The target was the DUF2505 domain-containing protein from Mycobacteriales.

Target sequence: MPRTFEVAVTSPHSTRQVFDAFAATTYWHDRYAAFGSSMTLDELDRTSTPDGESVRLVMTEDLRADRLPSVIARVYPGELKVRTTEHWQVGGDDRVHGTIEITVLGAPGSGRGHARIEPASGGSRMVVDGTVEVRLPLVGGRVESAIGAEFRRLIPDVGRFTTEWIDNHD

Starting binder: ESDYEKFLKALRKLINFIEKNLDDDDDEEEEEEKKKIFDELSEELVDAAIDYMEELRDKNDHHHHHFAIRLLFLVIFVPFAFPER

Co-folded model of the target and the binder:
């Protein structure tokens, strides 16, 4: 059974400032350097339409490049990669909407998330809700719960990073 | 014994079990018993991985969450390194 989580993060920056950060290639390179060095930004496409601006990005993390035990690499010859796709869309009333999809290549794990960023007193507020699914018979629920808890902690840390990043790139 | 060492031991146990039992042609009763052992070792590995991840979280506040998610995904891969029958 998939595990659902929700988290809210406040920011002193406008919804536009946060969107512009997500639409910048340098933001993602700096973010990956801060949180992990094995990520590759495969695609970042910024699009303007009559309905508003959007950005789509695709990232791949190579788990074999990690400092984790190499014993898995000796016995598992296949790819060990996590692919993340994010889409962020400017909407009406200074709102920004996001979708996040995470797929583990070669294993039965996935995640989906939705985000909304709204104007708020003193800046903006982002609410992220997501679902983690691990299709393992006996341990899937416990792994889902553990991953969800880590996402709930990760999202505020990313928020603090993003605030600092925008401050240093004004 | 550190949580990392417990994690490595659980991982080695599961890998050794898989390698030892990969080539057998088993009857239904023997296969069911091996499946129970596999499930038990998989659960032990997941428990140890979660414990290690929580230890990292207590000690490392900047890189922990992304690293912990990667660790959990790696733990998932070991049971599927050897396809189920």
């Amino acid at each position: 059974m998939p595990r659902t989580f929700e988290v809210a993060v406040t920011s002193p920056h406008s919804t536009r400032q946060v969107f512009d950060a997500f639409a910048a290639t340098t933001y993602w390179h700096d973010r990956y350097a801060a949180f992990g060095s094995s990520m590759t930004l495969d695609e970042l496409d910024r699009t303007s339409t009559p309905d508003g601006e959007s950005v789509r990005l695709v990232m791949t993390e190579d788990l074999r490049a990690d400092r984790l035990p190499s014993v898995i690499a000796r016995v598992y010859p296949g790819e060990l990669k996590v692919r993340t796709t994010e889409h962020w869309q400017v909407g009406g009333d200074d709102r920004v909407h996001g979708t996040i999809e995470i797929t583990v290549l070669g294993a039965p794990g996935s995640g989906r998330g939705h985000a909304r960023i709204e104007p708020a007193s003193g800046g903006s507020r982002m609410v992220v809700d997501g679902t983690v699914e691990v299709r393992l018979p006996l341990v899937g629920g416990r792994v889902e719960s553990a991953i969800g808890a880590e996402f709930r902690r990760l999202i505020p840390d990313v928020g603090r990073f993003t605030t600092e990043w925008i401050d240093n790139h004004d | 014994e550190s949580d990392y060492e417990k994690f490595l031991k659980a991982l080695r146990k599961l890998i050794n079990f898989i390698e030892k039992n990969l080539d057998d042609d088993d009857d239904e009763e023997e296969e069911e018993e091996k499946k129970k052992i596999f499930d038990e070792l998989s659960e032990e590995l997941v428990d140890a991985a979660i414990d290690y991840m929580e230890e990292l979280r207590d000690k490392n506040d900047h890189h922990h969450h992304h690293f912990a998610i990667r660790l959990l995904f790696l733990v998932i891969f070991v049971p599927f390194a050897f396809p189920e029958r």

All structures and binding effects described here came from computer prediction, not laboratory measurement.

## Mutant 1

With D39E+R70A, the binder ended up with about the same predicted binding, so the starting design remained the parent. Binder Asp39 had touched target Leu138, while Glu39 found no lasting partner. Binder Arg70 had formed salt bridges with target Glu61 and Asp66 and a hydrogen bond to Ser38; alanine kept only a contact with target Leu63. That polar network seemed dispensable, although new contacts from binder His62 and His66 may have compensated.

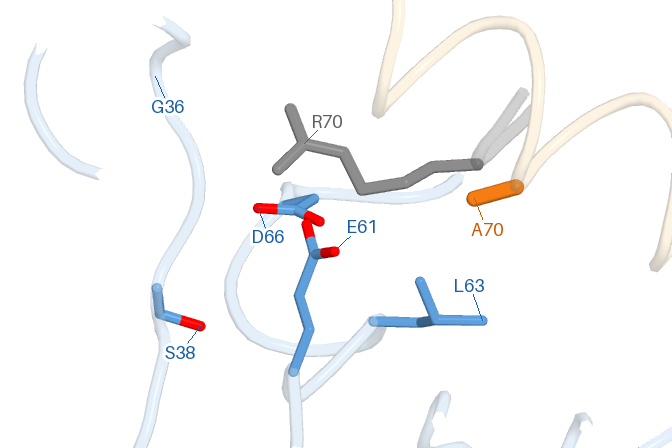
R70A near target Ser38, Glu61, Leu63 and Asp66, with the old side chain gray, the new one orange and target residues blue. Here and below, any dashes link polar atoms that lie close in one sampled model; only those that persist from model to model count as bonds in the text.

## Mutant 2

The binder bearing M53R+R57D was predicted to stick better than the parent, and replaced it. In helix 2, binder Arg57 had paired with target Glu150 but sat near the like-charged Arg153. Asp57 made no steady contact, while the new Arg53 took over the salt bridge and also lay against target Ala146. Position 53 may have been the better place for the positive charge, though it too was near target Arg153.

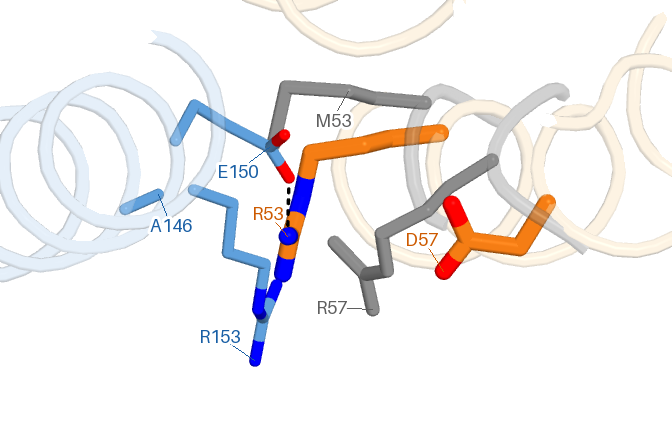
M53R+R57D beside target Ala146, Glu150 and Arg153.

## Mutant 3

Relative to the parent, I76L+F77W probably bound worse, by prediction. In helix 3, binder Ile76 had rested on target Ala107, Val134 and Val143, and binder Phe77 on a patch including target Leu63, Leu80 and Val104. The mutant could not be placed reliably. Both swaps were hydrophobic, suggesting that shape mattered here as well as greasiness.

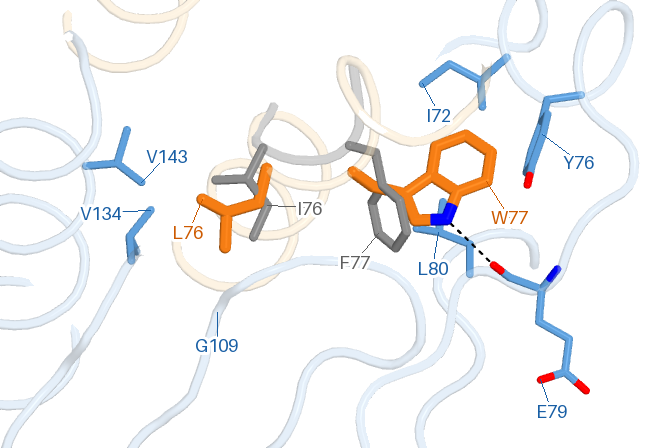
I76L+F77W among target Tyr76, Leu80, Val134 and Val143.

## Mutant 4

In this model, L11Q+F80Y appeared to leave the binder far worse at binding. Binder Leu11, in helix 1, had covered target Pro69, Val71 and Ile72, while binder Phe80 met target Ala107, Pro108 and Leu136. No trustworthy complex emerged. Glutamine may have been too polar for its patch, or tyrosine too large for its own.

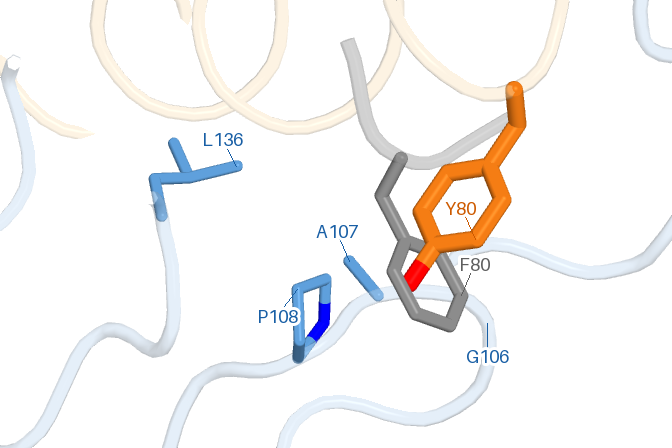
F80Y next to target Ala107, Pro108 and Leu136.

## Mutant 5

As for F7M+L71Q+I76V, predicted binding ended up far weaker. Binder Phe7 had contacted target Pro69, binder Leu71 had grazed target Leu68, and Ile76 had occupied its hydrophobic site. All three swaps altered nonpolar contacts, but with the mutant's position uncertain, none could be singled out.

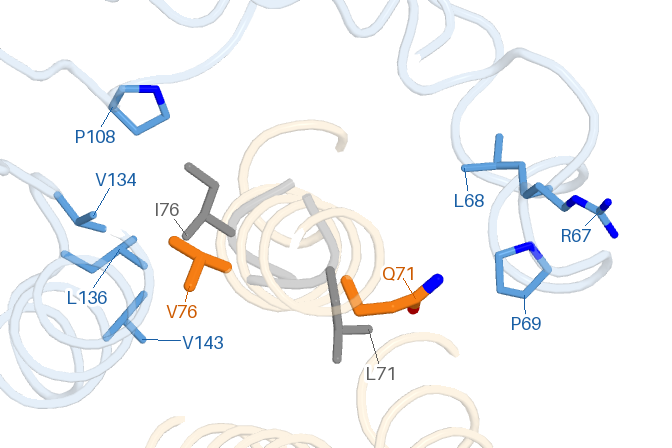
L71Q+I76V near target Leu68, Val134 and Val143.

## Mutant 6

The binder bearing D47N+E84Q was predicted to stick far better, and became the parent. In helix 2, binder residue 47 traded its salt bridge with target Arg142 for a neutral hydrogen bond. Binder residue 84, in the tail, had no steady partner before or after. Elsewhere, binder Ile18, His66 and Leu74 gained contacts with target Val75, Tyr32 and Leu80, respectively, while others were lost. The local changes did not readily explain so large a gain.

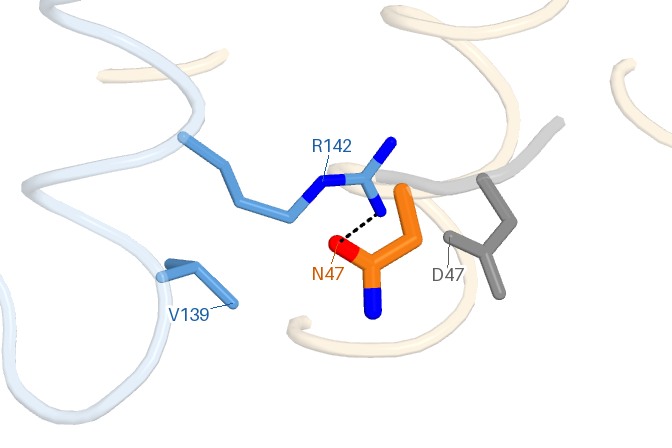
D47N beside target Val139 and Arg142.

## Mutant 7

Relative to the parent, I37K+F80N+A81L was predicted to bind better, and all three swaps were carried forward. Binder residue 37 stayed off the target. Binder Phe80 had leaned on target Pro108 and Leu136, whereas Asn80 hydrogen-bonded to target Tyr76 and the Gly106 backbone. Binder Leu81 settled against target Tyr76, which alanine had only brushed. The end of helix 3 plausibly benefited from pairing directional bonds with fuller nonpolar contact.

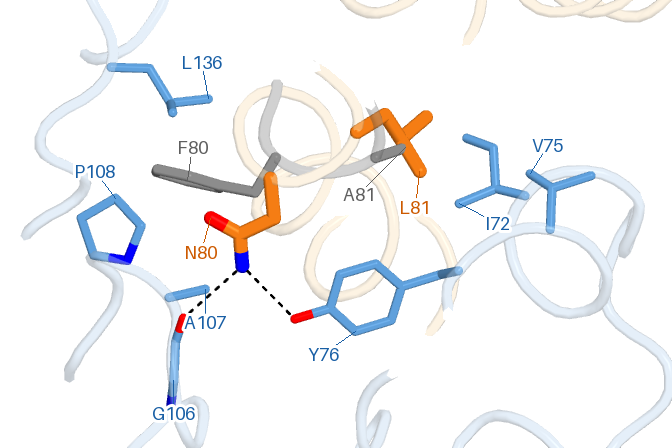
F80N+A81L near target Tyr76, Gly106, Pro108 and Leu136.

## Mutant 8

In this model, H66M+N80D appeared to make binding far worse. Binder His66 had touched target Tyr32 and Phe35 and hydrogen-bonded to Glu61; methionine kept Phe35 and reached Leu154, but lost the bond. Binder Asp80 lost asparagine's hydrogen bonds and simply lay against target Ala107. Both swaps removed a hydrogen-bond donor, a likely cost since a carboxylate and a backbone carbonyl can only accept.

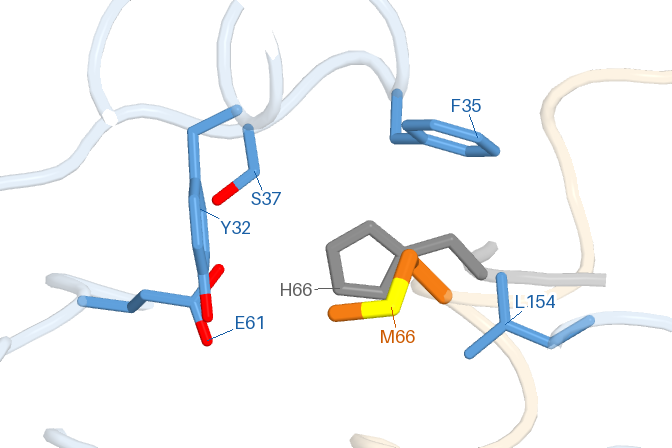
H66M among target Tyr32, Phe35, Glu61 and Leu154.

## Mutant 9

With L8F+I50A, the binder ended up far worse in predicted binding, and had no dependable placement. Binder Leu8 had only skimmed target Pro69, but binder Ile50 had fitted against target Arg142, Val143 and Ala146. Alanine could have left a gap there, or the larger Phe8 could have crowded helix 1.

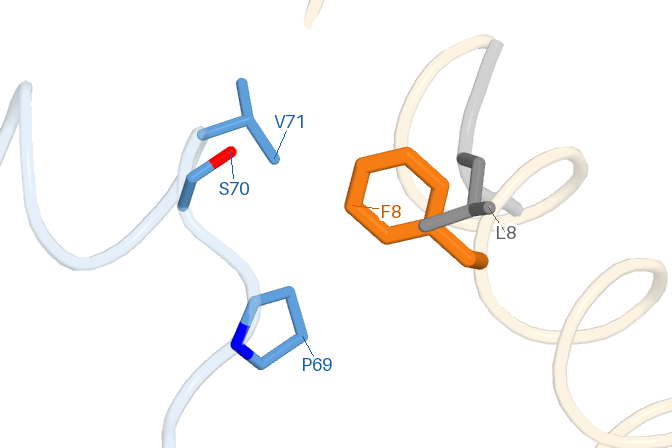
L8F near target Pro69, Ser70 and Val71.

## Mutant 10

The binder bearing L72I+I76W was expected to stick far worse than the parent. Binder Leu72 had lain on target Ala146 and Ile147, and binder Ile76 between the target's Ala107–Gly109 stretch, Val134 and Val143. The prediction settled on no convincing arrangement. Tryptophan may have overfilled that space, and isoleucine's earlier branch may have fitted poorly at 72.

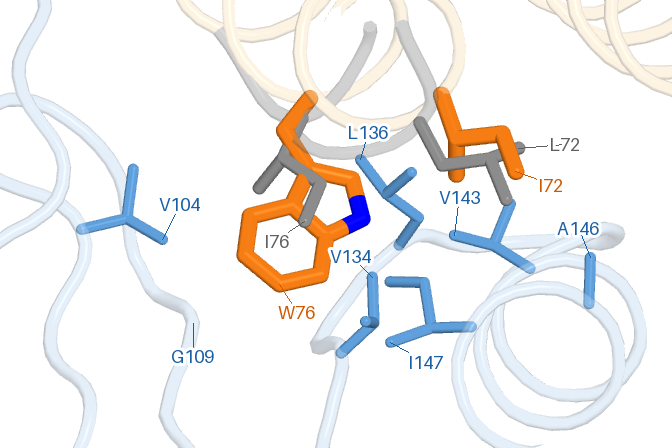
L72I+I76W among target Gly109, Val134, Val143, Ala146 and Ile147.

## Mutant 11

Relative to the parent, I76Y+F77E was computed to bind far worse, again without a reliable complex. Binder Phe77 had nestled among target Tyr76, Leu80, Val104, Leu105 and Ala107. Glutamate there would have to shed water without a compensating charge, while tyrosine at 76 brought a bulky ring to a seemingly snug site.

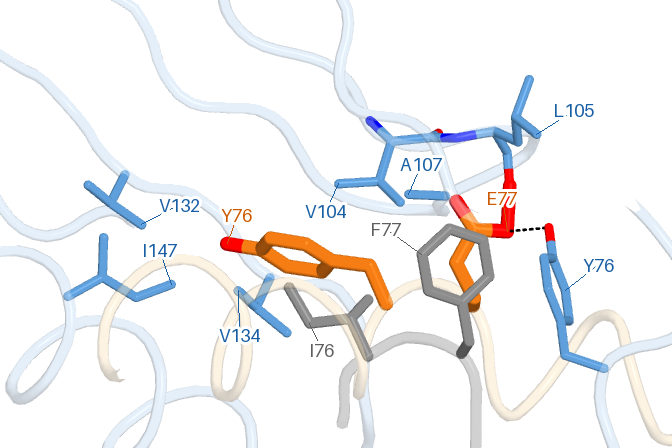
I76Y+F77E near target Tyr76, Val104, Ala107 and Val134.

## Mutant 12

In this model, N47F+I76V appeared to leave the binder far worse at binding. Binder Phe47 lay against target Val139 and Arg142 but gave up asparagine's hydrogen bond. Binder Val76 kept target Val134 and Val143 yet lost the Ala107–Gly109 stretch. Isoleucine's extra carbon may have been needed to span the site, though the lost bond could also have mattered.

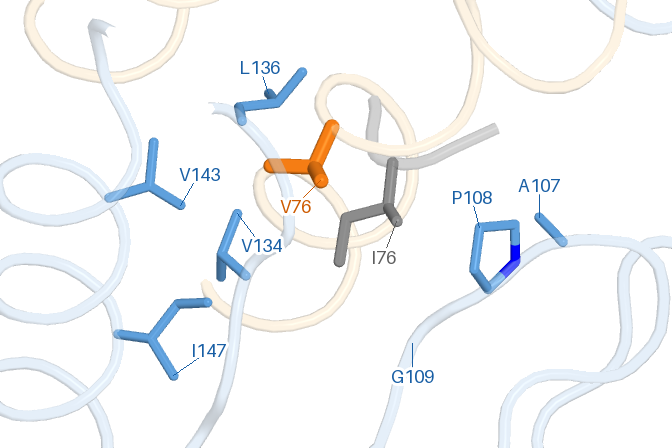
I76V among target Ala107, Pro108, Gly109, Val134 and Val143.

## Mutant 13

As for I50M+D57L, the binder ended up with far poorer predicted binding. Binder Met50 touched the same target residues as isoleucine. In this parent, binder Asp57 had formed a salt bridge with target Arg153, which leucine could not replace. Binder His65 also lost its hydrogen bond to target Glu150. Weaker polar pairing was one plausible cause, and methionine's flexibility another.

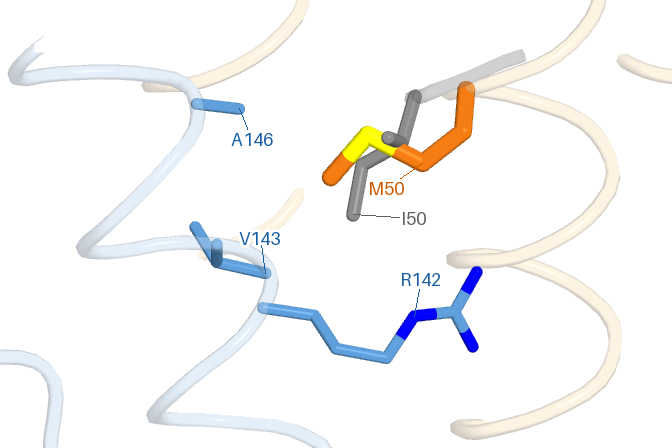
I50M against target Arg142, Val143 and Ala146.

## Mutant 14

The binder bearing L11E+F73V+I76V was predicted to stick far worse, and it shifted on the target. Binder Glu11 exchanged leucine's hydrophobic contacts with target Val71 and Ile72 for backbone hydrogen bonds at Ser70 and Val71. Binder Phe73 had reached target Val82, Val104 and Ile147, whereas valine met only Leu63. Binder Val76 lost target Val134 and Val143. The new bonds apparently could not repay so much lost packing.

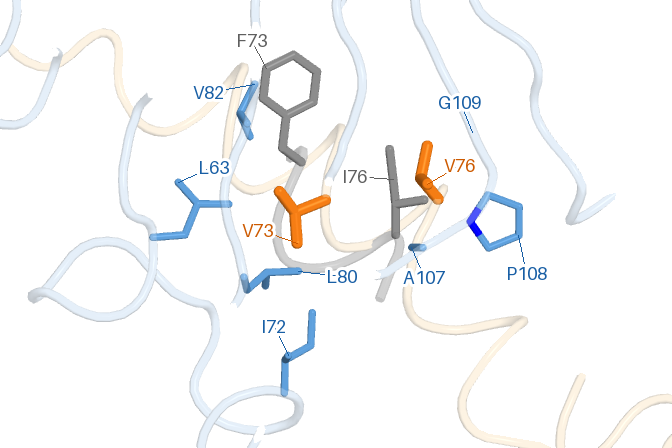
F73V+I76V near target Leu63, Val82 and Gly109.

## Mutant 15

Relative to the parent, H66M+L72Y probably bound worse, according to the model. Binder Met66 again lacked the hydrogen bond to target Glu61. Binder Tyr72 kept leucine's partners and added target Val143 and Glu150, but the binder moved and lost contacts elsewhere. The larger ring may have displaced it: touching more residues did not guarantee a better fit.

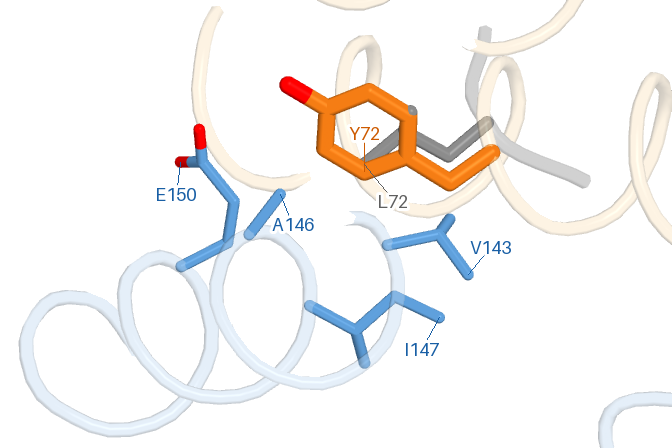
L72Y against target Val143, Ala146, Ile147 and Glu150.

## Mutant 16

In this model, I18V+E43I appeared to improve binding, and the mutant became the parent. Binder Val18 contacted target Val75, where isoleucine had lacked a steady partner. Binder residue 43 still faced target Leu138 and Val139, now with a hydrocarbon side chain instead of a charged one. That match seemed more suitable, although the two swaps were not tested separately.

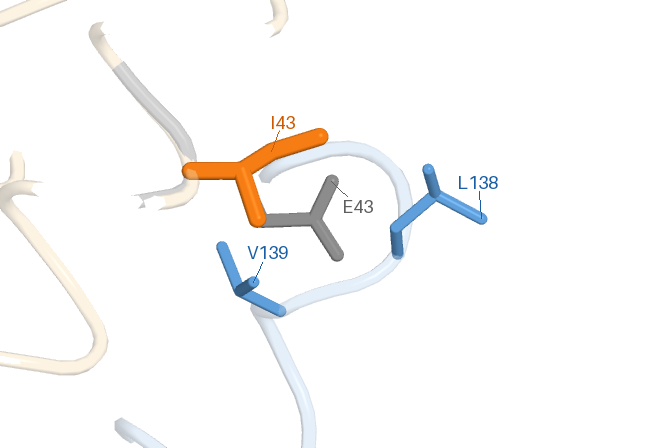
E43I beside target Leu138 and Val139.

## Mutant 17

With V18D+H66S, predicted binding ended up far worse. Binder Asp18 lost valine's contact with target Val75. Binder Ser66 kept target Phe35 but reached neither Tyr32 nor Glu61. Charge probably suited position 18 poorly, and serine, like methionine, seemed unable to supply histidine's combination of ring contact and hydrogen bonding.

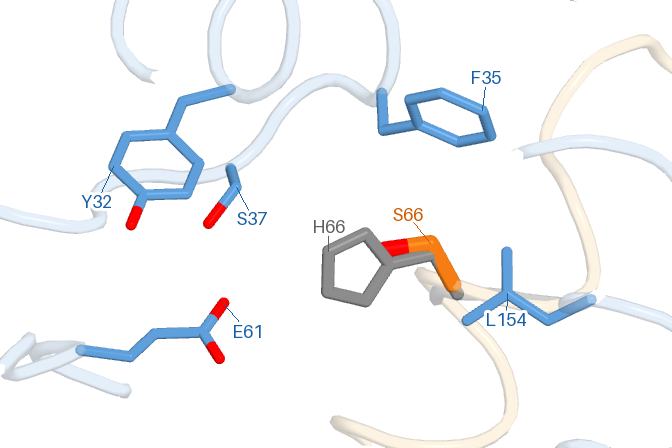
H66S near target Tyr32, Phe35 and Glu61.

## Mutant 18

The binder bearing F7Y+I43V was predicted to stick worse than the parent. Binder Tyr7 gained a contact with target Leu68, and binder Val43 still touched target Leu138 and Val139. Valine may have covered them less fully, but the contacts alone did not explain the decline.

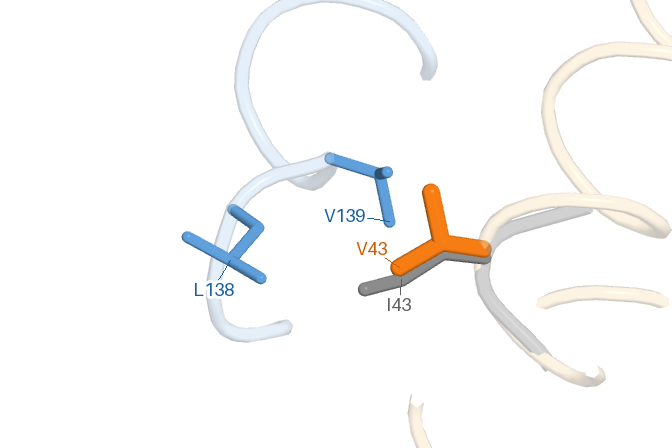
I43V beside target Leu138 and Val139.

## The resulting design

The best design was mutant 16, carrying I18V+I37K+E43I+D47N+M53R+R57D+F80N+A81L+E84Q. Its interface was modelled with confidence, and its predicted binding was far better than the starting binder's.

Final binder: ESDYEKFLKALRKLINFVEKNLDDDDDEEEEEEKKKKFDELSIELVNAAIDYREELDDKNDHHHHHFAIRLLFLVIFVPNLFPQR

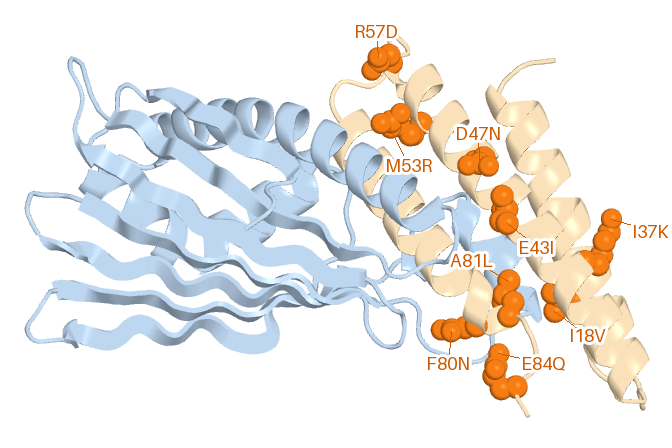
The whole final complex, with the target pale blue, the binder pale orange and side chains that differ from the start as orange spheres.

## What the target wanted

The predictions favored a closely fitted hydrophobic core on binder helix 3: Leu72 against target Ala146 and Ile147, Phe73 against Val82, Val104 and Ile147, Ile76 between the Ala107–Gly109 stretch and Val134, and Phe77 beside Leu80 and Val104. Every mutant altering this core lost predicted binding, though each carried several swaps.

On the flanks, they favored aliphatic side chains: binder Leu11, Ile15 and Val18 along target Val71, Ile72 and Val75; binder Ile43 and Ile50 along target Leu138 to Ala146; and binder Leu81 on target Tyr76.

Around the rim, the favored designs had specific polar partners: binder Asn47 for target Arg142, Arg53 and His65 for Glu150, His66 for Glu61, and Asn80 for Tyr76 and the Gly106 backbone. Salt bridges were not always needed, as binder positions 47 and 70 showed.

The predictions argued against resizing the core side chains, replacing binder residues 11, 18 or 77 with polar or charged ones, and removing the hydrogen-bond donors at binder positions 47, 66 and 80.